Replacements in a nanobody designed against nitrogen regulatory protein P-II

The target is nitrogen regulatory protein P-II from Cyanophyceae: MQAVKRIEIVSDSVESHKIIKVLESVGVLNYTVIRNVIGKGVRGTNSGDLDMSMLENDYVIAFFLEEKTKSLVEKLKPVTKKFGGVCYISDAMAIHAVQSISS

The starting nanobody, numbered sequentially along its chain: QVQLVESVGGLVQPGDSLRLSCAASGPGASSVPMAWFRQVPGKEREFVSHIGLTGVALYADSVEGRFTISRDSAKRTVYLQMNTLAPEDTAAYYCAALKPFALIFDSAADYDSWGQGTLVTVSS

In silico complex, binder last:
Amino acid sequence: MQAVKRIEIVSDSVESHKIIKVLESVGVLNYTVIRNVIGKGVRGTNSGDLDMSMLENDYVIAFFLEEKTKSLVEKLKPVTKKFGGVCYISDAMAIHAVQSISS
Amino acid sequence: QVQLVESVGGLVQPGDSLRLSCAASGPGASSVPMAWFRQVPGKEREFVSHIGLTGVALYADSVEGRFTISRDSAKRTVYLQMNTLAPEDTAAYYCAALKPFALIFDSAADYDSWGQGTLVTVSS
């Protein structure tokens, strides 16, 4: 098992590409994007208005080694500050999958 | 599992350029981050360059400014343009695909699919 950090970001779908580029630029390679989520944050409600059929947020989750935390946070600040959003970083343990010798 | 095939390398003179390609096939070939490593006999594999899914490139200090990695997603091919080659660039060059959920982009241990390697020789 390996200790890692986890970051979670709800972002405007237009801006999720920028978040992913930041992740890659600091060498954070383990990320997942879940599209079409409803998020409520400081920037206001994206799905609480009259147009409830439109989902314009993505959820980005990523895992990385602790030494990347400083550079990631510094590079994310300008991207997330523009949207009034917040990123959450938490501790996690990575469990490596057993590699199949026959594959 | 991604399968990787490098282009033929070559023998070049100092200062020359050479372009390598790596064709990827199999499940996930269009959606896996890829890298180039190189190896001089008697030494461990050395990280050269990495390209992520968004096209963001990372380089070893020894090649930054001279080498360029790029990707053609439609052809599932990654390229390494090597400019201003020097004798110290002589090595077997390998393309590699990143393990699922890998954490370290410049560690060979985090790559699980490898090409057979192609020799680049820069004469002195």

Nothing here was measured: all structures and effects on binding are a model's predictions.

1. Problem: How does T54->Y/F105->Y/D112->G compare with the starting nanobody? Solution: It is predicted to improve binding. In CDR2, Y54 loses threonine's side-chain hydrogen bond to target E24 but keeps the backbone one, and still lies against the helix at H17, I20, K21 and E24, where a broad ring may bury more surface. In CDR3, Y105 covers target G27 and L29 as phenylalanine did, while position 112 has no lasting contact. Binder L58 gains contact with target S25, and binder F101 loses its backbone hydrogen bond to target N30. No replacement can be credited alone; all three pass into the incumbent, the best design so far.

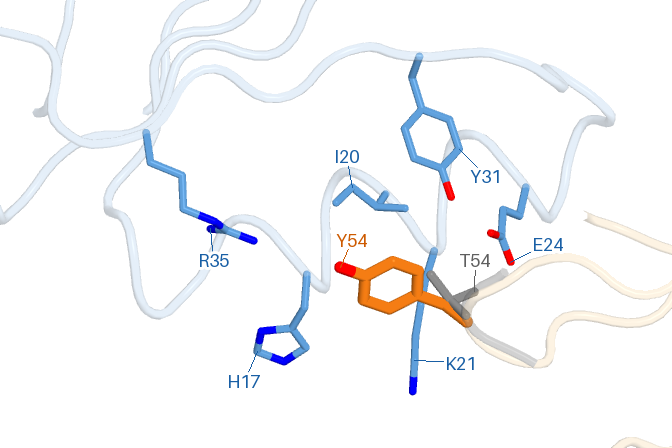
T54->Y near target H17, I20, K21 and E24, with the old side chain gray, the new one orange and target residues blue. Dashes in these pictures mark polar contacts in a single prediction; the description keeps to bonds found in a majority of the models.

2. Problem: What does A102->M/L103->F, in CDR3, do to the incumbent? Solution: The modelled interaction gets much weaker, and no reliable pose emerges. Binder A102 had a backbone hydrogen bond to target N30, and L103 rested on target F63. Enlarging both neighbors may crowd the loop against these strands. The incumbent stays.

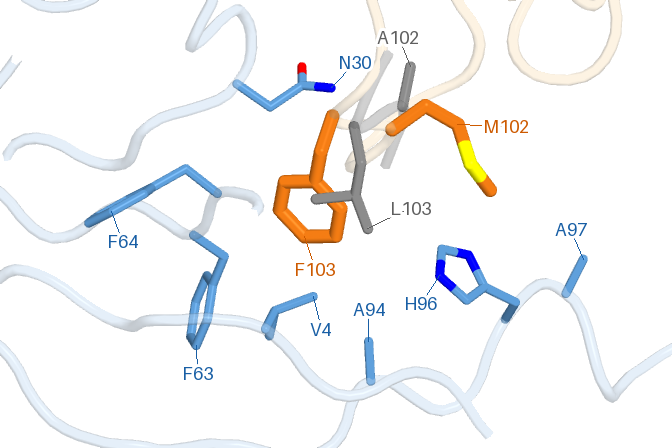
A102->M and L103->F near target V4, N30, F63 and F64.

3. Problem: How does P100->S/F101->W/L103->W fare? Solution: It is predicted to bind far more weakly and cannot be placed with confidence. Binder P100 and F101 only grazed target N30, while L103 met F63. Losing proline's rigidity could loosen CDR3, but that effect cannot be separated from the two tryptophans.

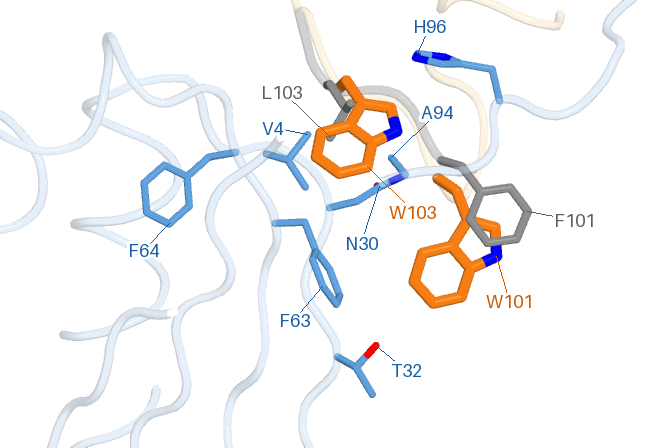
F101->W and L103->W near target V4, N30, F63 and H96.

4. Problem: What follows from G55->P/I104->L/Y105->F? Solution: These replacements are predicted to impair binding severely, leaving the pose uncertain. Binder I104 lay on target L65 and Y105 on G27 and L29, and both changes are chemically mild. G55 only brushed target E24, but proline forbids many backbone angles open to glycine and may distort CDR2.

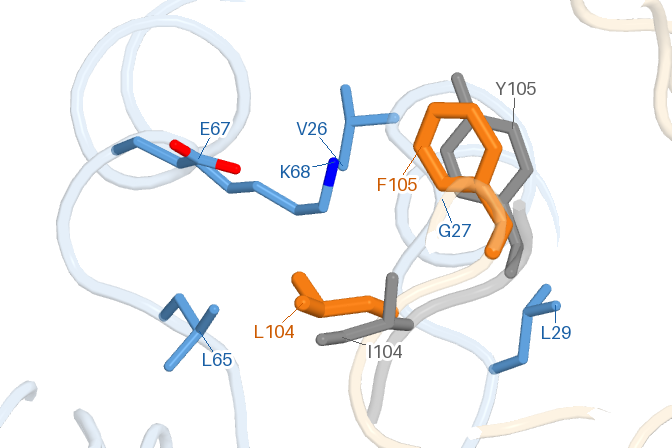
I104->L and Y105->F near target G27, L29 and L65.

5. Problem: Where does H50->F/Y54->F/A102->Y stand against the incumbent? Solution: Predicted binding falls sharply, with no trustworthy arrangement of the chains. The mutant removes polar groups from binder H50, against target L29, and Y54, against the helix. It also puts a large ring at 102, whose backbone bonded to target N30, so crowding is one possible cause.

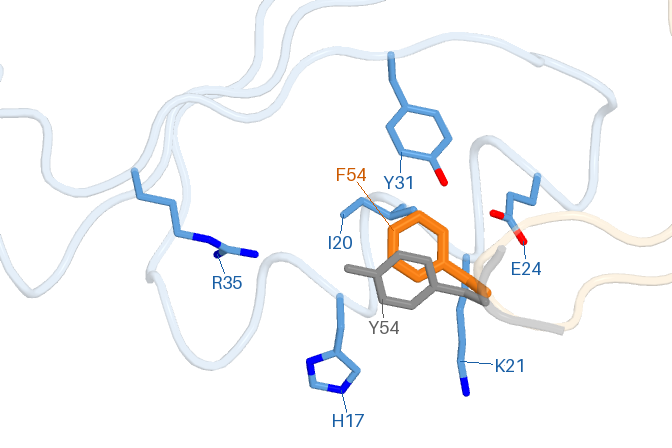
Y54->F laid onto the earlier design's pose, near target H17, I20, K21 and E24.

6. Problem: What is the effect of F101->S/A102->K/I104->N in CDR3? Solution: It is predicted to diminish binding greatly, and the model settles on no pose. Binder F101 scarcely reached target N30, A102 bonded to it, and I104 covered target L65. Three polar side chains may leave the loop too little nonpolar surface to bury.

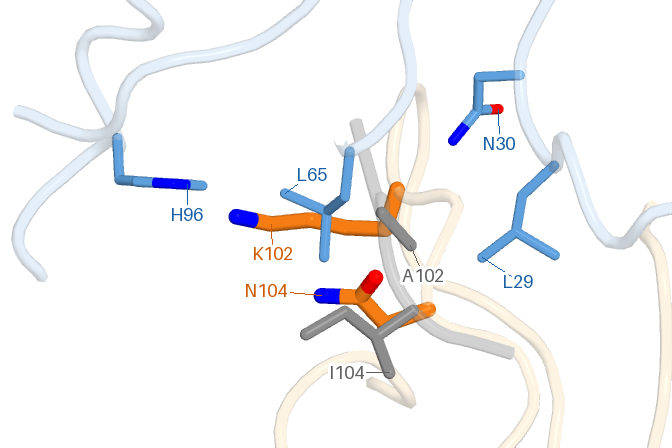
A102->K and I104->N laid onto the earlier design's pose, near target L29, N30 and L65.

7. Problem: How does the nanobody respond to Y54->W/L58->K/Y105->F? Solution: The modelled interaction becomes far weaker, with no dependable pose. Tryptophan may be too wide for the place binder Y54 held along the target helix, and lysine adds charge where L58 met target S25. Position 105 keeps a ring where it covered target G27 and L29.

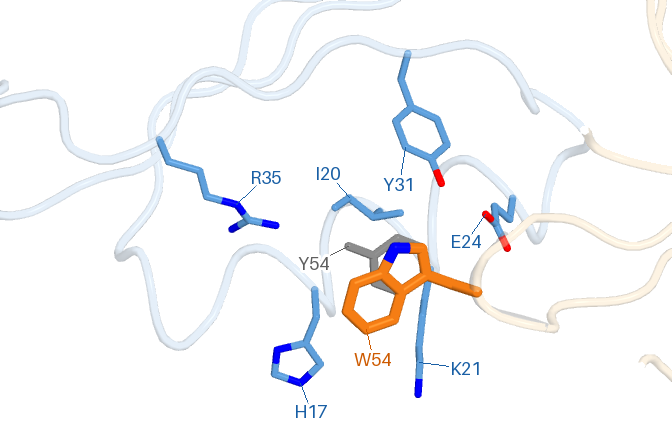
Y54->W near target H17, I20, K21 and E24.

8. Problem: What happens with L58->I/L98->D/Y105->R? Solution: Much weaker binding is predicted, and the mutant's position is unresolved. Binder L98 and Y105 both leaned on target L29. Burying charges against a leucine is costly, which seems a likelier cause than the modest reshaping of binder L58 beside target S25.

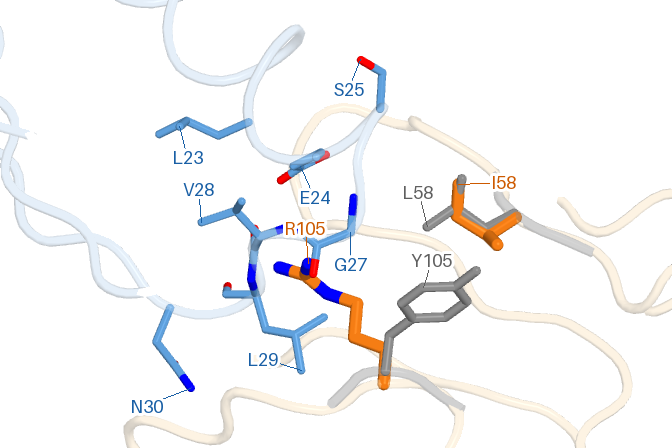
L58->I and Y105->R laid onto the earlier design's pose, near target S25, G27 and L29.

9. Problem: What comes of L53->E/V56->Y/L58->Y, all in CDR2? Solution: The set is predicted to impair binding heavily and yields no credible pose. Binder L53 bonded to target E24 through its backbone, V56 sat against K21, E24 and S25, and L58 met S25. The new glutamate may repel E24, and two tyrosines may not fit against the helix.

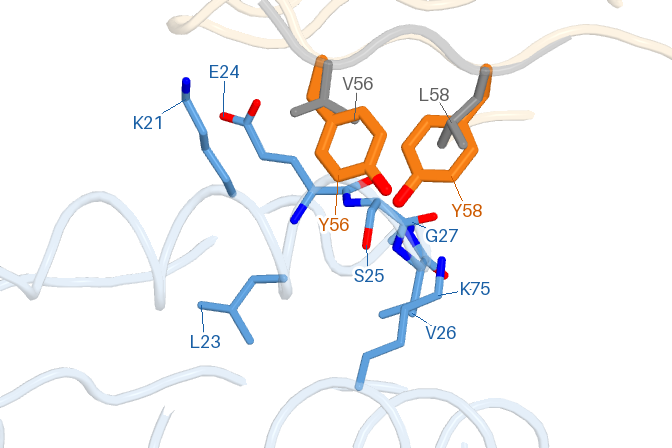
V56->Y and L58->Y laid onto the earlier design's pose, near target K21, E24 and S25.

10. Problem: How does L53->K/V56->F/P100->T compare? Solution: It is predicted to bind much more weakly, without a convincing pose. A positive charge at binder 53, near target E24, does not carry this combination. The ring replacing V56 may crowd the helix, or CDR3 may suffer from losing P100, despite its faint contact with target N30.

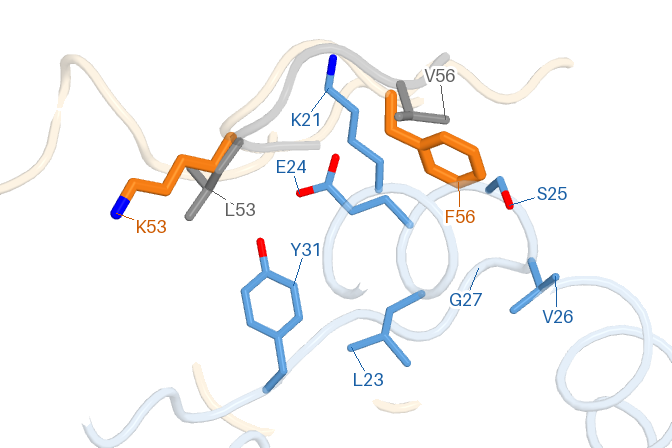
L53->K and V56->F laid onto the earlier design's pose, near target K21, E24 and S25.

11. Problem: What does L53->A/Y54->H/L98->F do? Solution: The modelled interaction weakens greatly, and the pose is in doubt. Binder 53 and 54 bonded to target E24 through their backbones, which smaller side chains could in principle preserve. Histidine may cover less of the helix, though, and phenylalanine may fit target L29 less well than binder L98 did.

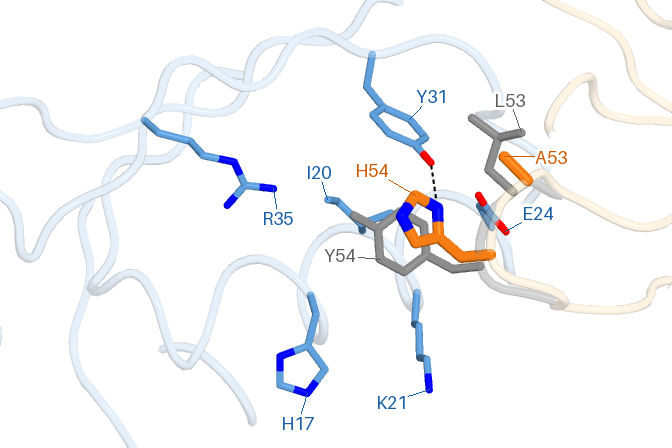
L53->A and Y54->H near target H17, I20, K21 and E24.

12. Problem: What is expected of L98->F/L103->F/I104->L? Solution: It is predicted to diminish binding sharply, with no secure placement. These binder positions met target L29, F63 and L65, respectively. All remain hydrophobic, which suggests that shape matters here as well as nonpolar character.

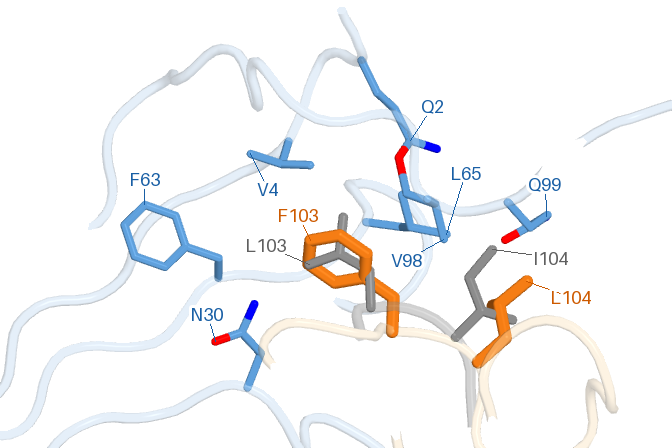
L103->F and I104->L near target V4, F63 and L65.

13. Problem: How does F101->W/S107->A/D110->E fare in CDR3? Solution: This mutant is predicted to bind more tightly. Where binder F101 only skimmed target N30, W101 rests against target H96, plausibly because the larger ring reaches farther. Position 107 still has no lasting contact, and E110 just brushes target V98. The contacts point to W101 without isolating it, and mutant 3 shows that it guarantees no gain. All three replacements join the incumbent.

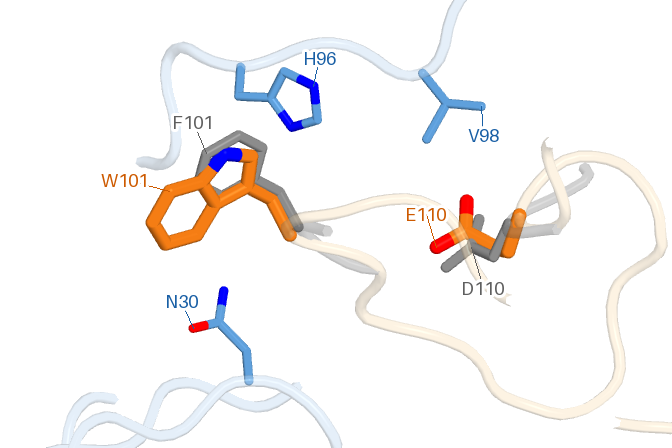
F101->W and D110->E near target N30, H96 and V98.

14. Problem: What results from L103->R/I104->V/Y105->F? Solution: Predicted binding drops steeply, and no pose is reliable. In the incumbent, binder L103 lightly touches many target residues, including V4, F63, F64 and L65. Arginine may be ill suited to that nonpolar patch, while valine offers target L65 less surface and position 105 loses its hydroxyl near G27 and L29.

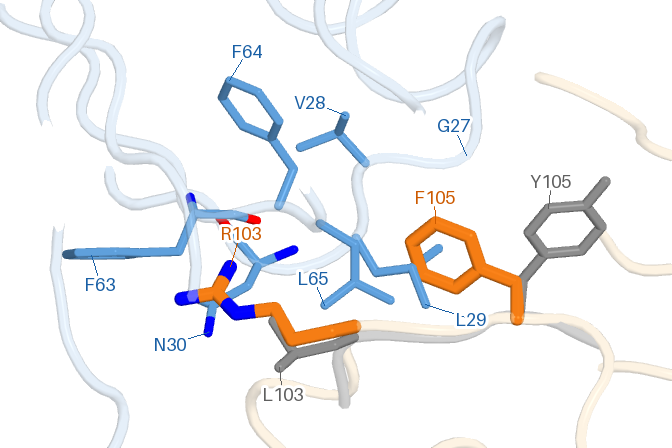
L103->R and Y105->F laid onto the earlier design's pose, near target G27, L29, F63 and L65.

15. Problem: What does L103->W/I104->H do to the incumbent? Solution: The pair is predicted to boost binding greatly. Leucine's glancing contacts give way to W103 seated on target V4, F63, F64 and L65. H104 keeps isoleucine's contact with target L65, and binder A102 regains its backbone hydrogen bond to target N30. The broad indole probably fills the hydrophobic patch better. Yet it also appeared in mutant 3, so the surrounding loop seems to matter, and H104 may share the credit. Both replacements are carried forward.

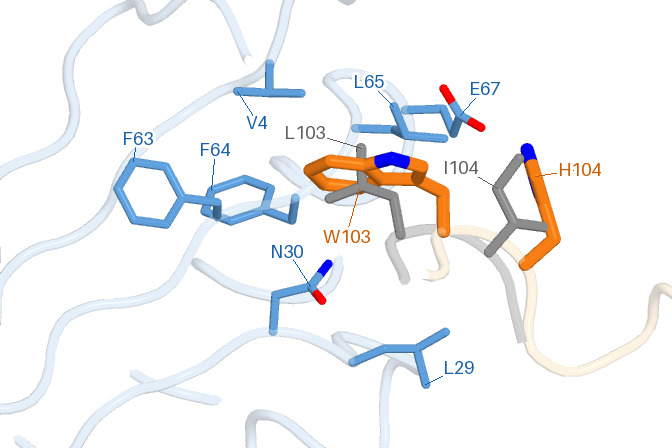
L103->W and I104->H near target V4, F63, F64 and L65.

16. Problem: How does Y54->T/L98->S/W101->Y compare with the incumbent? Solution: The modelled interaction gets much weaker. Binder Y54 had covered target H17, I20 and Y31; T54 gives these up, although it hydrogen-bonds to K21 and E24. S98 loses target L29, Y101 trades target H96 for a light touch on N30, and binder V56 loses a backbone hydrogen bond to E24. The new polar contacts apparently cannot repay the lost packing.

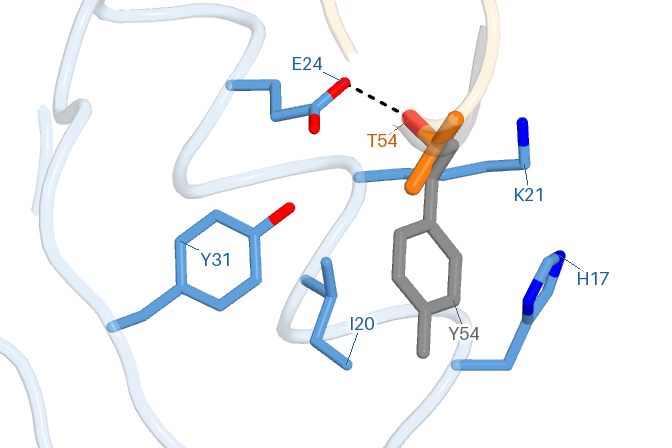
Y54->T near target H17, I20, K21, E24 and Y31.

17. Problem: What is the effect of L58->Y/A102->G/W103->F? Solution: It is predicted to impair binding strongly, leaving the complex ill defined. Phenylalanine offers less surface than binder W103 spread over target V4, F63, F64 and L65. Glycine may loosen the backbone that bonded to target N30, and tyrosine adds bulk beside target S25.

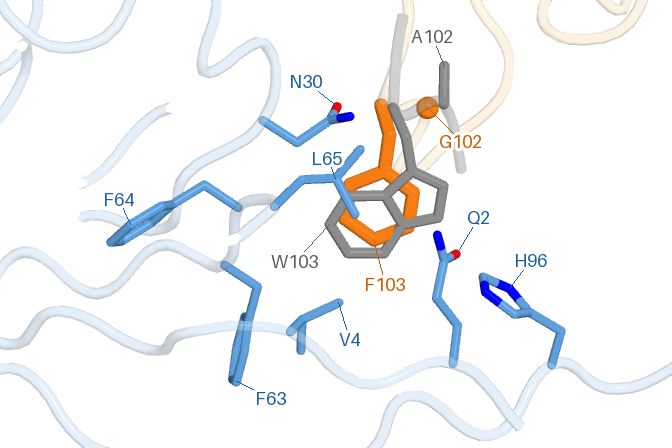
A102->G and W103->F near target V4, N30, F63 and L65.

18. Problem: What follows from W101->F/W103->L/D106->N? Solution: The mutant is predicted to bind far more weakly. Binder F101 leaves target H96 to lie against N30 and bond to it, while L103 keeps target V4 and L65 but loses F63 and F64. Position 106 has no lasting contact either way. Binder H50 gains target L29, but V56 and A102 lose their backbone hydrogen bonds. Since H104 remains, it seems insufficient without the two tryptophans.

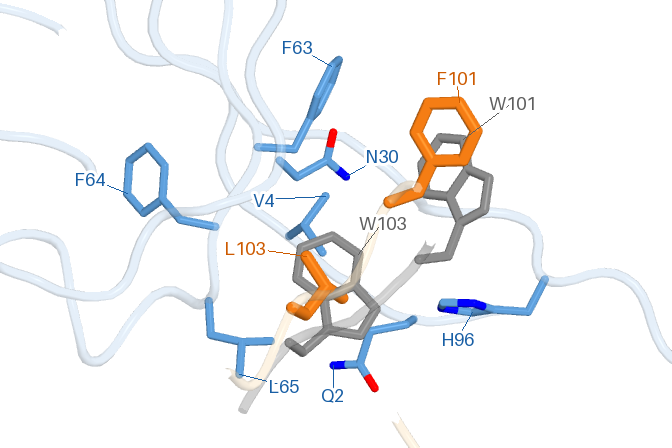
W101->F and W103->L near target V4, N30, F63 and H96.

19. Problem: How does Y54->E/W101->T/A102->Q fare? Solution: It is predicted to diminish binding severely, and no pose can be trusted. The mutant removes the binder rings that covered target H17, I20, Y31 and H96, which probably costs packing. It also puts a negative charge near target E24 and lengthens the residue bonded to target N30.

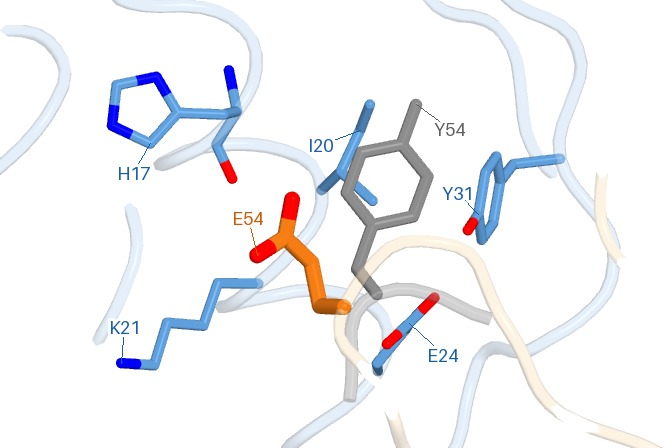
Y54->E near target H17, I20, E24 and Y31.

The best design overall is mutant 15, which carries T54->Y/F101->W/L103->W/I104->H/F105->Y/S107->A/D110->E/D112->G. It is predicted to bind far more tightly than the starting nanobody, though its modelled interface is only moderately confident.

Its sequence: QVQLVESVGGLVQPGDSLRLSCAASGPGASSVPMAWFRQVPGKEREFVSHIGLYGVALYADSVEGRFTISRDSAKRTVYLQMNTLAPEDTAAYYCAALKPWAWHYDAAAEYGSWGQGTLVTVSS

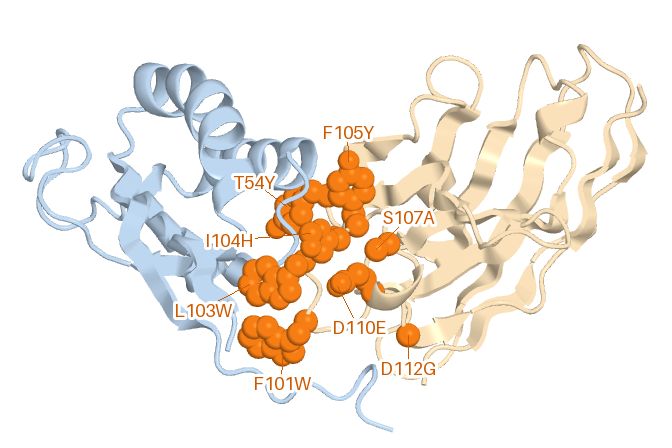
The whole final complex, with the target pale blue, the binder pale orange and side chains that differ from the start as orange spheres.

Against this target, the predictions favor well-shaped rings and aliphatic side chains, anchored by backbone hydrogen bonds. In CDR2 they favor tyrosine at 54 over target H17, I20 and Y31, compact V56 and L58 against the helix, and backbone bonds from 53, 54 and 56 to target E24. In CDR3 they favor tryptophan at 103 on target V4, F63, F64 and L65, paired with histidine at 104 on L65, and tryptophan at 101 on target H96. Binder L98 and Y105 cover target L29, and small A102 bonds to target N30.

The predictions disfavor charges beside the hydrophobic patches, rings at 56, 58 or 98, shrinking the aromatics at 54, 101 and 103, and replacing G55, P100 or A102. Every mutant combined replacements, and many had no reliable pose, so these preferences are inferences from combinations.